# Shaping a helical minibinder against a DUF59 protein

We begin with a 70-residue, three-helix minibinder set against a DUF59 domain-containing protein from Xanthomonadaceae. Its second helix lies across the target's strands, its first reaches an acidic loop, and its third meets a target helix. The structures and outcomes we will discuss are all computed, with no binding measurements behind them.

Target sequence: MDQDHYCREVAAVLDSRAEQIADRLQATLKRLPRETKEVTVGVHVDQDGEGFLTVRIHLSGPNLYVLNQSISETAELLGTVMTPDGFKPPLPVMSPGEDTFSVSDALADCAIQWLHSRWSLLRPPMISVPISIASMGGYGSIGQIRLSSFGT

Starting binder: MSFEEILEELLPIIKKIAKEHPNFKDHYLNFEFQKNKFKNSDDDEEREEIEEQVEEMMEEFMKELEKAMQ

At the center, binder Leu29, Glu32 and Phe33 cover a surface that includes target His44, His58 and Met136. Alongside, binder helices 2 and 3 meet target Leu64 and Tyr65. From here on, residues belong to the binder unless I assign them to the target. Each candidate is made from, and compared with, the best design so far.

## Phe33→Val and Glu64→Val

Phe33 rests against target Thr40, His58 and Met136, while Glu64 hydrogen-bonds to target Tyr65. Replacing both is predicted to be severely damaging. Val33 no longer reaches target Thr40, and Val64 only grazes the tyrosine. Valine may be too short to replace the ring, though either substitution could be responsible.

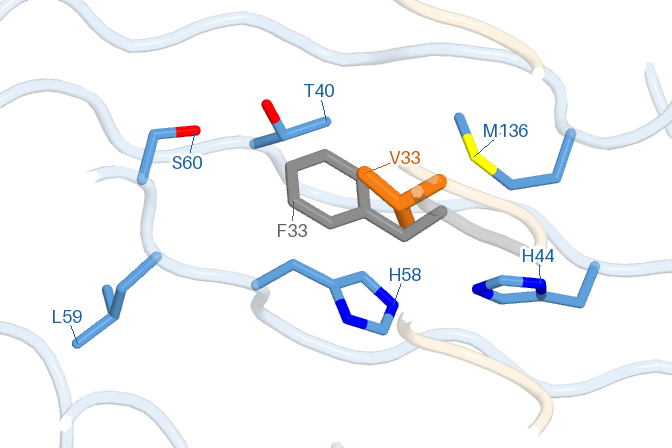
Phe33→Val near target Thr40, His58 and Met136, with the old side chain gray, the new one orange and target residues blue. In every panel, a dashed line is a polar contact in that particular model; some don't hold up in repeat predictions, and the text doesn't count them.

## Glu32→Leu and Gln34→His

Glu32 hydrogen-bonds to target His44 and lies against target Met136; Gln34 touches target Leu64. This pair is predicted to impair binding sharply. His34 keeps its contact, but Leu32 loses the hydrogen bond and the methionine contact, which makes position 32 the likelier cause.

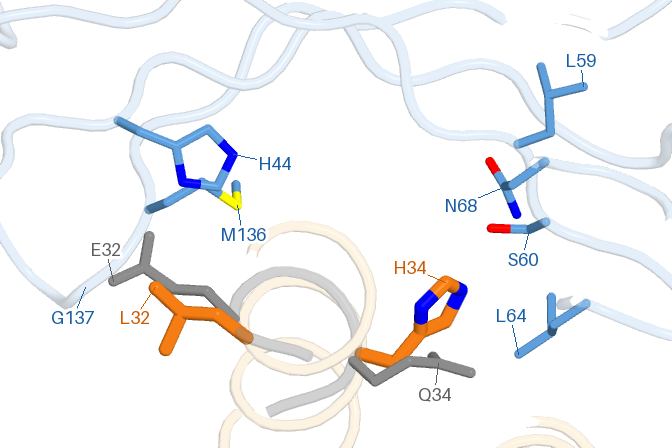
Glu32→Leu and Gln34→His with target His44, Leu64 and Met136.

## Lys25→His and Met57→Ala

Lys25, on helix 2, hydrogen-bonds to target Thr54 and forms a salt bridge with target Glu76. Met57, on helix 3, leans on target Leu64. The substitutions are predicted to be damaging. His25 retains only a hydrogen bond to the glutamate, and Ala57 contacts target Tyr65 instead. Lost charge pairing and reduced hydrophobic bulk could both matter.

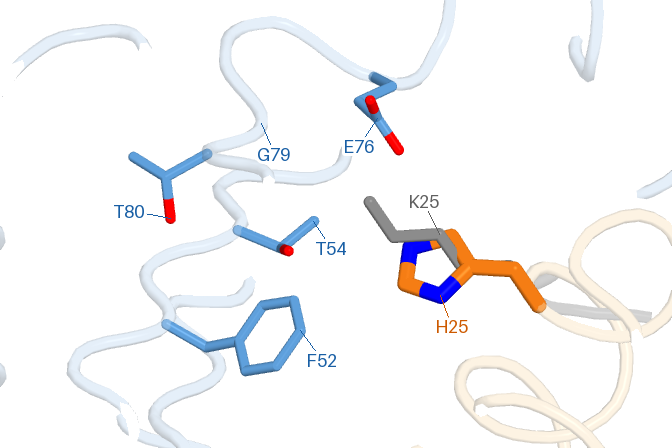
Lys25→His beside target Thr54 and Glu76.

## Glu32→Pro and Phe33→Ala

Together, these neighbors cover target Thr40, His44, His58 and Met136. Here the predicted damage is large. Pro32 hardly reaches the surface, and Ala33 touches only target His58. Beyond the lost packing, proline probably strains helix 2, since it cannot donate a backbone hydrogen bond.

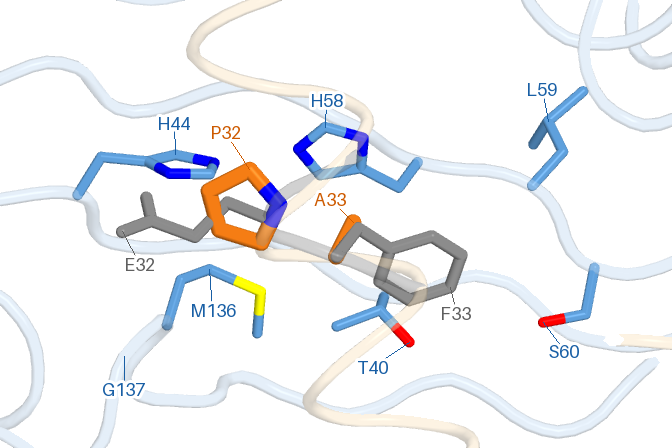
Glu32→Pro and Phe33→Ala facing target Thr40, His44, His58 and Met136.

## Asn36→Ser and Gln53→Asp

Asn36 touches target Met136. Gln53, on helix 3, contacts target Leu64 and hydrogen-bonds to the backbone of target Gly61. The candidate is predicted to impair binding. Ser36 only skims the methionine, while Asp53 keeps the leucine contact without the hydrogen bond. Serine may be too small, or a charge may be unwelcome beside leucine.

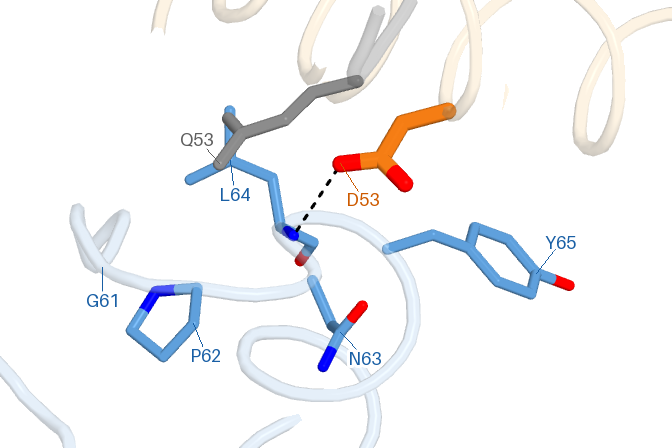
Gln53→Asp near target Gly61 and Leu64.

## Glu56→Pro and Glu64→Tyr

Glu56 has no lasting target contact, and Glu64 hydrogen-bonds to target Tyr65. Changing them is predicted to be damaging. Pro56 also stays off the target, and Tyr64 scarcely meets the target tyrosine. A proline within helix 3 could disturb the fold without ever touching the target.

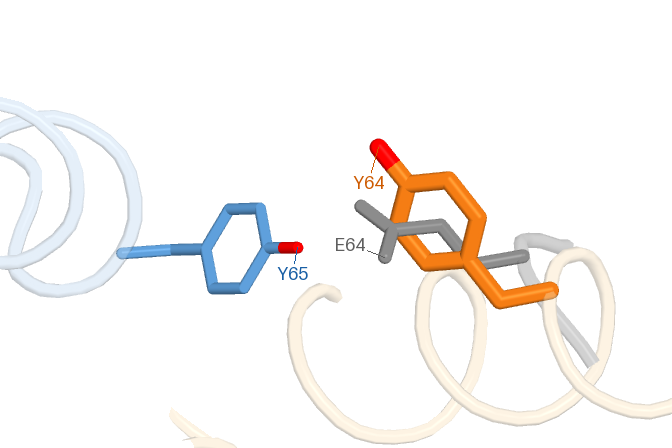
Glu64→Tyr beside target Tyr65.

## Asn36→Ile and Lys37→Thr

Late in helix 2, Asn36 contacts target Met136 and Lys37 hydrogen-bonds to target Ser60. The prediction is strongly impaired binding. This candidate cannot be placed reliably on the target, so we have no trustworthy contacts to explain why.

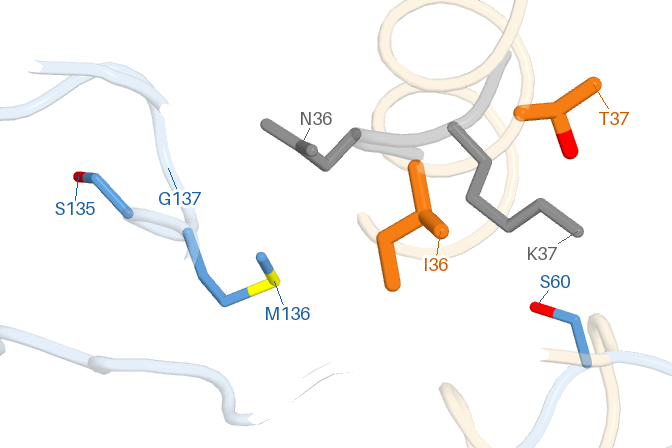
Asn36→Ile and Lys37→Thr laid onto the earlier design's pose, near target Ser60 and Met136.

## Glu32→Gln and Lys37→Tyr

Glu32 hydrogen-bonds to target His44, and Lys37 to target Ser60. These substitutions are predicted to impair binding. Gln32 preserves its bond but loses contact with target Met136, and Tyr37 rests on the serine without bonding. Either loss might account for the result.

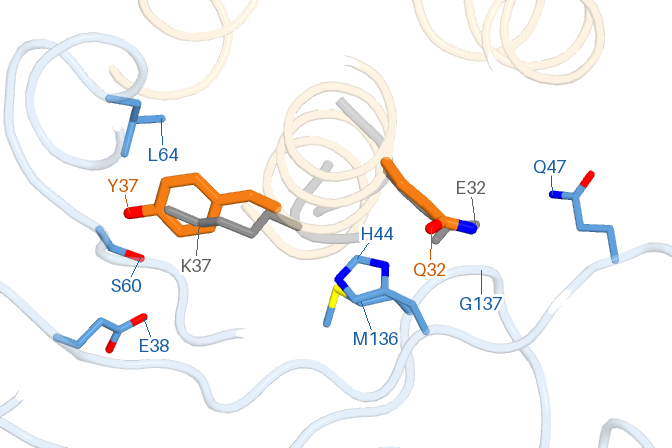
Glu32→Gln and Lys37→Tyr with target His44, Ser60 and Met136.

## Lys15→Pro and Leu29→Arg

Lys15 pairs with target Asp46, while Leu29 nestles against target His44 and Arg56. The combination is predicted to be highly damaging. Pro15 gives up the salt bridge and may distort helix 1. Arg29 gains a hydrogen bond to target Thr54, but its positive charge may sit poorly beside the target arginine.

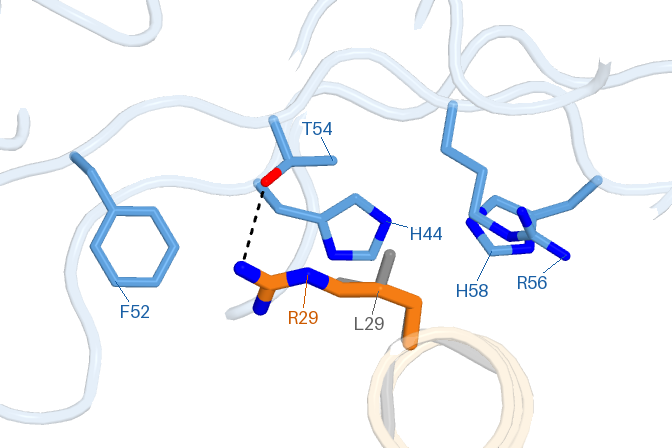
Leu29→Arg among target His44, Thr54 and Arg56.

## Asn30→Leu and Glu60→Phe

We are still working from the starting design, where Asn30 hydrogen-bonds to target His58 and Glu60 lies against target Tyr65. This pair is predicted to improve binding, and we carry both forward. Leu30 trades the hydrogen bond for packing against target Leu64, Tyr65 and Asn68, while Phe60 meets the same tyrosine. Nonpolar side chains plausibly suit this largely hydrophobic patch, although we cannot divide the credit.

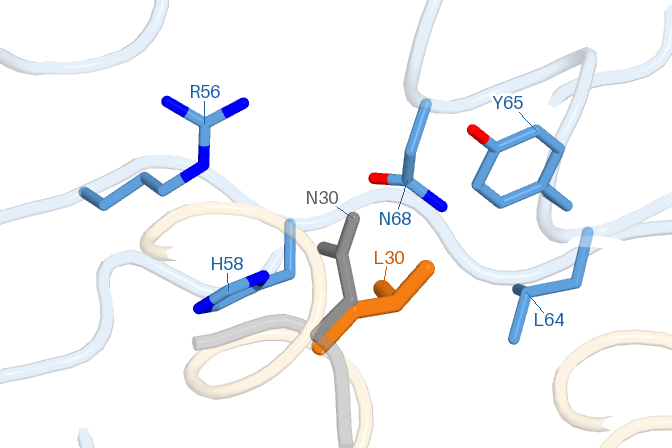
Asn30→Leu near target His58, Leu64, Tyr65 and Asn68.

## His27→Met and Leu30→Tyr

His27 now hydrogen-bonds to target Tyr65, part of the patch that Leu30 covers. Replacing the two is predicted to impair binding greatly. Met27 has no stable contact, and Tyr30 keeps only the tyrosine. Phe33 and Lys37 also lose contacts, suggesting that the larger ring shifts helix 2.

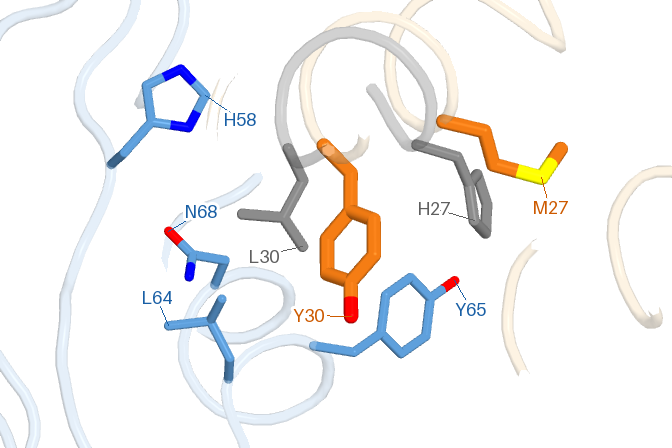
His27→Met and Leu30→Tyr with target Leu64, Tyr65 and Asn68.

## His27→Met and Arg47→Lys

His27 both touches and hydrogen-bonds to target Tyr65; Arg47, on helix 3, has no regular target partner. The changes are predicted to be tolerated, with no clear gain, so neither is kept. Met27 lies against the tyrosine and Lys47 stays clear. The histidine's bond appears dispensable, which points to Tyr30 as the previous candidate's main problem.

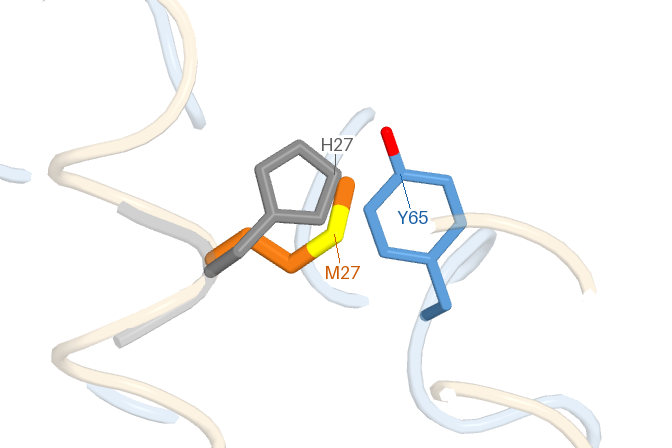
His27→Met beside target Tyr65.

## Asn36→Thr and Gln53→Asn

Asn36 rests on target Met136, and Gln53 reaches target Gly61 and Leu64. The substitutions are predicted to be advantageous, and both join the best design so far. Thr36 keeps the methionine contact and adds a hydrogen bond to the backbone of target Gly137. Asn53 retains only the leucine contact.

Threonine's combination of methyl and hydroxyl is an attractive explanation, but it is not tested alone. Notice also that Asn53 gives up the same hydrogen bond as Asp53, so that loss alone is unlikely to explain the earlier result.

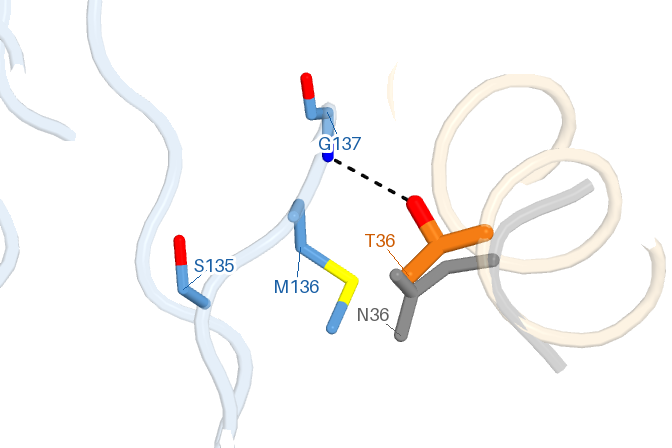
Asn36→Thr near target Met136 and Gly137.

## Asp26→Tyr and Glu64→Gln

Asp26 forms a salt bridge with target Arg56, though it sits near the like charge of target Glu76. Glu64 by now only brushes target Tyr65. This candidate is predicted to be damaging. Tyr26 contacts target Arg56, Tyr65 and Asn68 and hydrogen-bonds to the target backbone at Asn68 and Gln69; Gln64 makes no lasting contact. The added contacts may not repay the lost salt bridge.

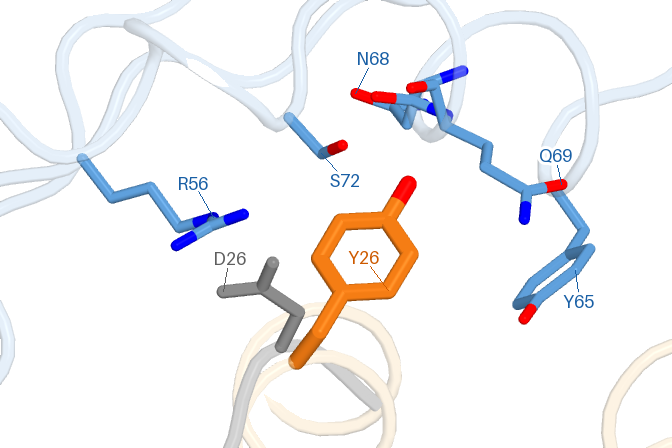
Asp26→Tyr among target Arg56, Tyr65, Asn68 and Gln69.

## Phe3→Pro and Lys15→Arg

On helix 1, Phe3 is off the interface and Lys15 pairs with target Asp46. Predicted binding is essentially unchanged, so the pair is tolerated but not adopted. Arg15 preserves the salt bridge and also touches target Gln47. Pro3 remains off the target, and proline is probably easier to accommodate at the start of a helix.

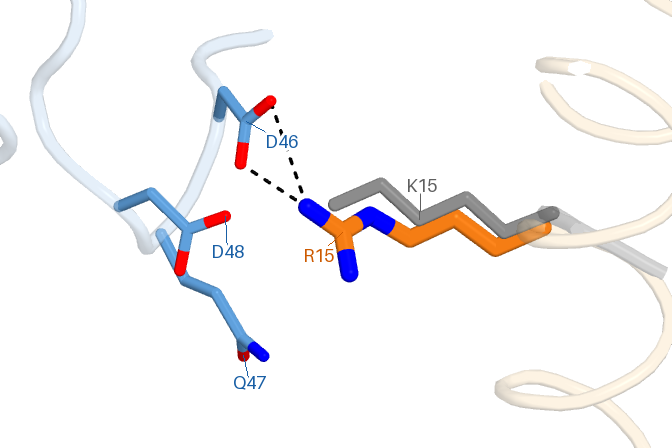
Lys15→Arg near target Asp46, Gln47 and Asp48.

## Met1→Gln and His27→Met

Met1, at the tip of the chain, has no steady partner, while His27 hydrogen-bonds to target Tyr65. The pair is predicted to be neutral, and we leave it behind. Gln1 stays free and Met27 rests against the tyrosine, again suggesting that packing suffices there.

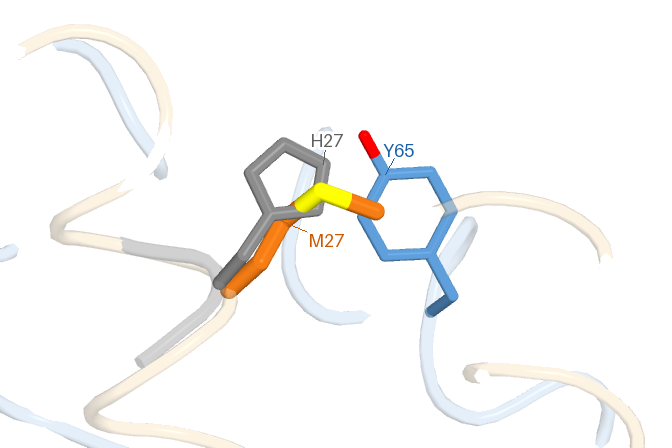
His27→Met next to target Tyr65.

## Phe33→Ser and Val54→Thr

Phe33 spans target Thr40, His58 and Met136; Val54, on helix 3, does not engage the target. The substitutions are predicted to impair binding. Ser33 reaches only the histidine, and the binder's new Thr54 adds no contact. Losing the ring is the likely cost, though an effect of position 54 on the fold is possible.

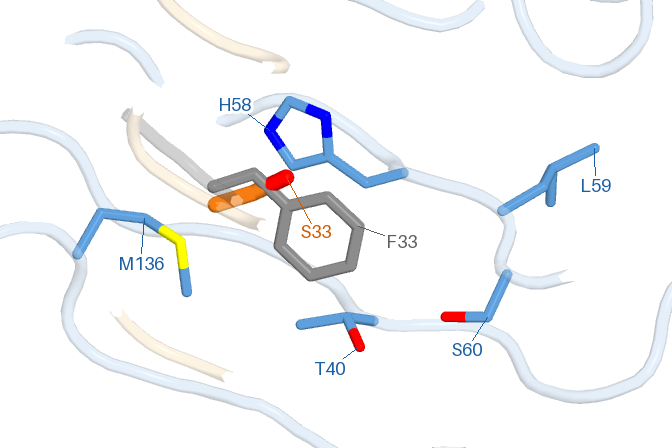
Phe33→Ser facing target Thr40, His58 and Met136.

## Leu10→Gln and Ile14→Leu

Neither of these helix 1 residues makes a persistent target contact. Replacing them is predicted to be damaging. The new side chains also stay off the target, so the contacts do not explain it. Perhaps polar glutamine weakens the binder's own hydrophobic packing.

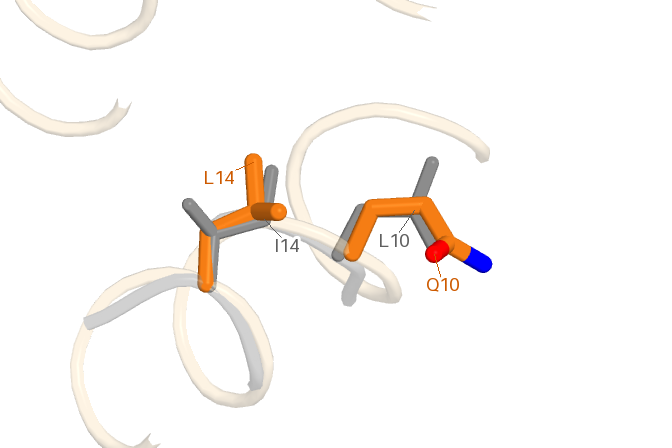
Leu10→Gln and Ile14→Leu, with no target residue close enough to draw.

## Lys15→Arg and Phe33→Ser

Lys15 pairs with target Asp46, and Phe33 covers target Thr40, His58 and Met136. Together the changes are predicted to impair binding. Arg15 bridges to target Asp46 and Asp48, while Ser33 keeps only the histidine. Because Arg15 is tolerated in another pairing, the missing ring is the probable cause.

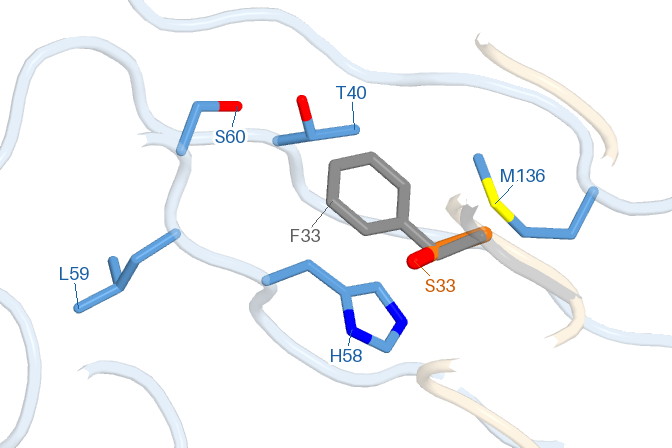
Phe33→Ser near target Thr40, His58 and Met136.

## The design with Asn30→Leu, Asn36→Thr, Gln53→Asn and Glu60→Phe

The best design overall carries these four substitutions. It is predicted to bind better than the starting design, and its interface is modelled with confidence.

Final binder: MSFEEILEELLPIIKKIAKEHPNFKDHYLLFEFQKTKFKNSDDDEEREEIEENVEEMMEFFMKELEKAMQ

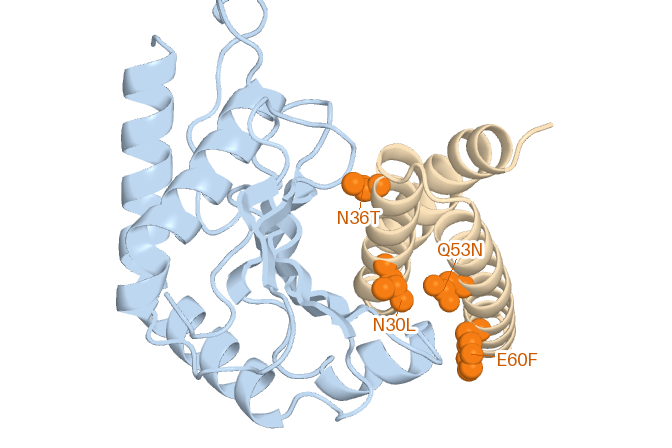
The whole final complex, with the target pale blue, the binder pale orange and side chains that differ from the start as orange spheres.

So what does this target want? Remembering that every substitution comes with a partner, we can say that the predictions favor an interface carried by helix 2. Over the target's strands, they favor leucine at 29, glutamate at 32 reaching target His44 and Met136, and a large ring at 33, where every candidate with a smaller residue fares worse. Around target Leu64 and Tyr65, they favor Leu30 together with Phe60, and accept histidine or methionine at 27. Thr36, which both packs and bonds to the target backbone, is favored together with a neutral Asn53.

Around that center, the predictions favor keeping complementary polar partners: lysine or arginine at 15 for target Asp46, Lys25 for target Glu76, Asp26 for target Arg56, and Lys37 for target Ser60. They argue against proline in the body of a helix, arginine at 29, tyrosine at 30, and trading a salt bridge for broader contact. They also suggest care with the binder's own hydrophobic residues, even those that do not touch the target.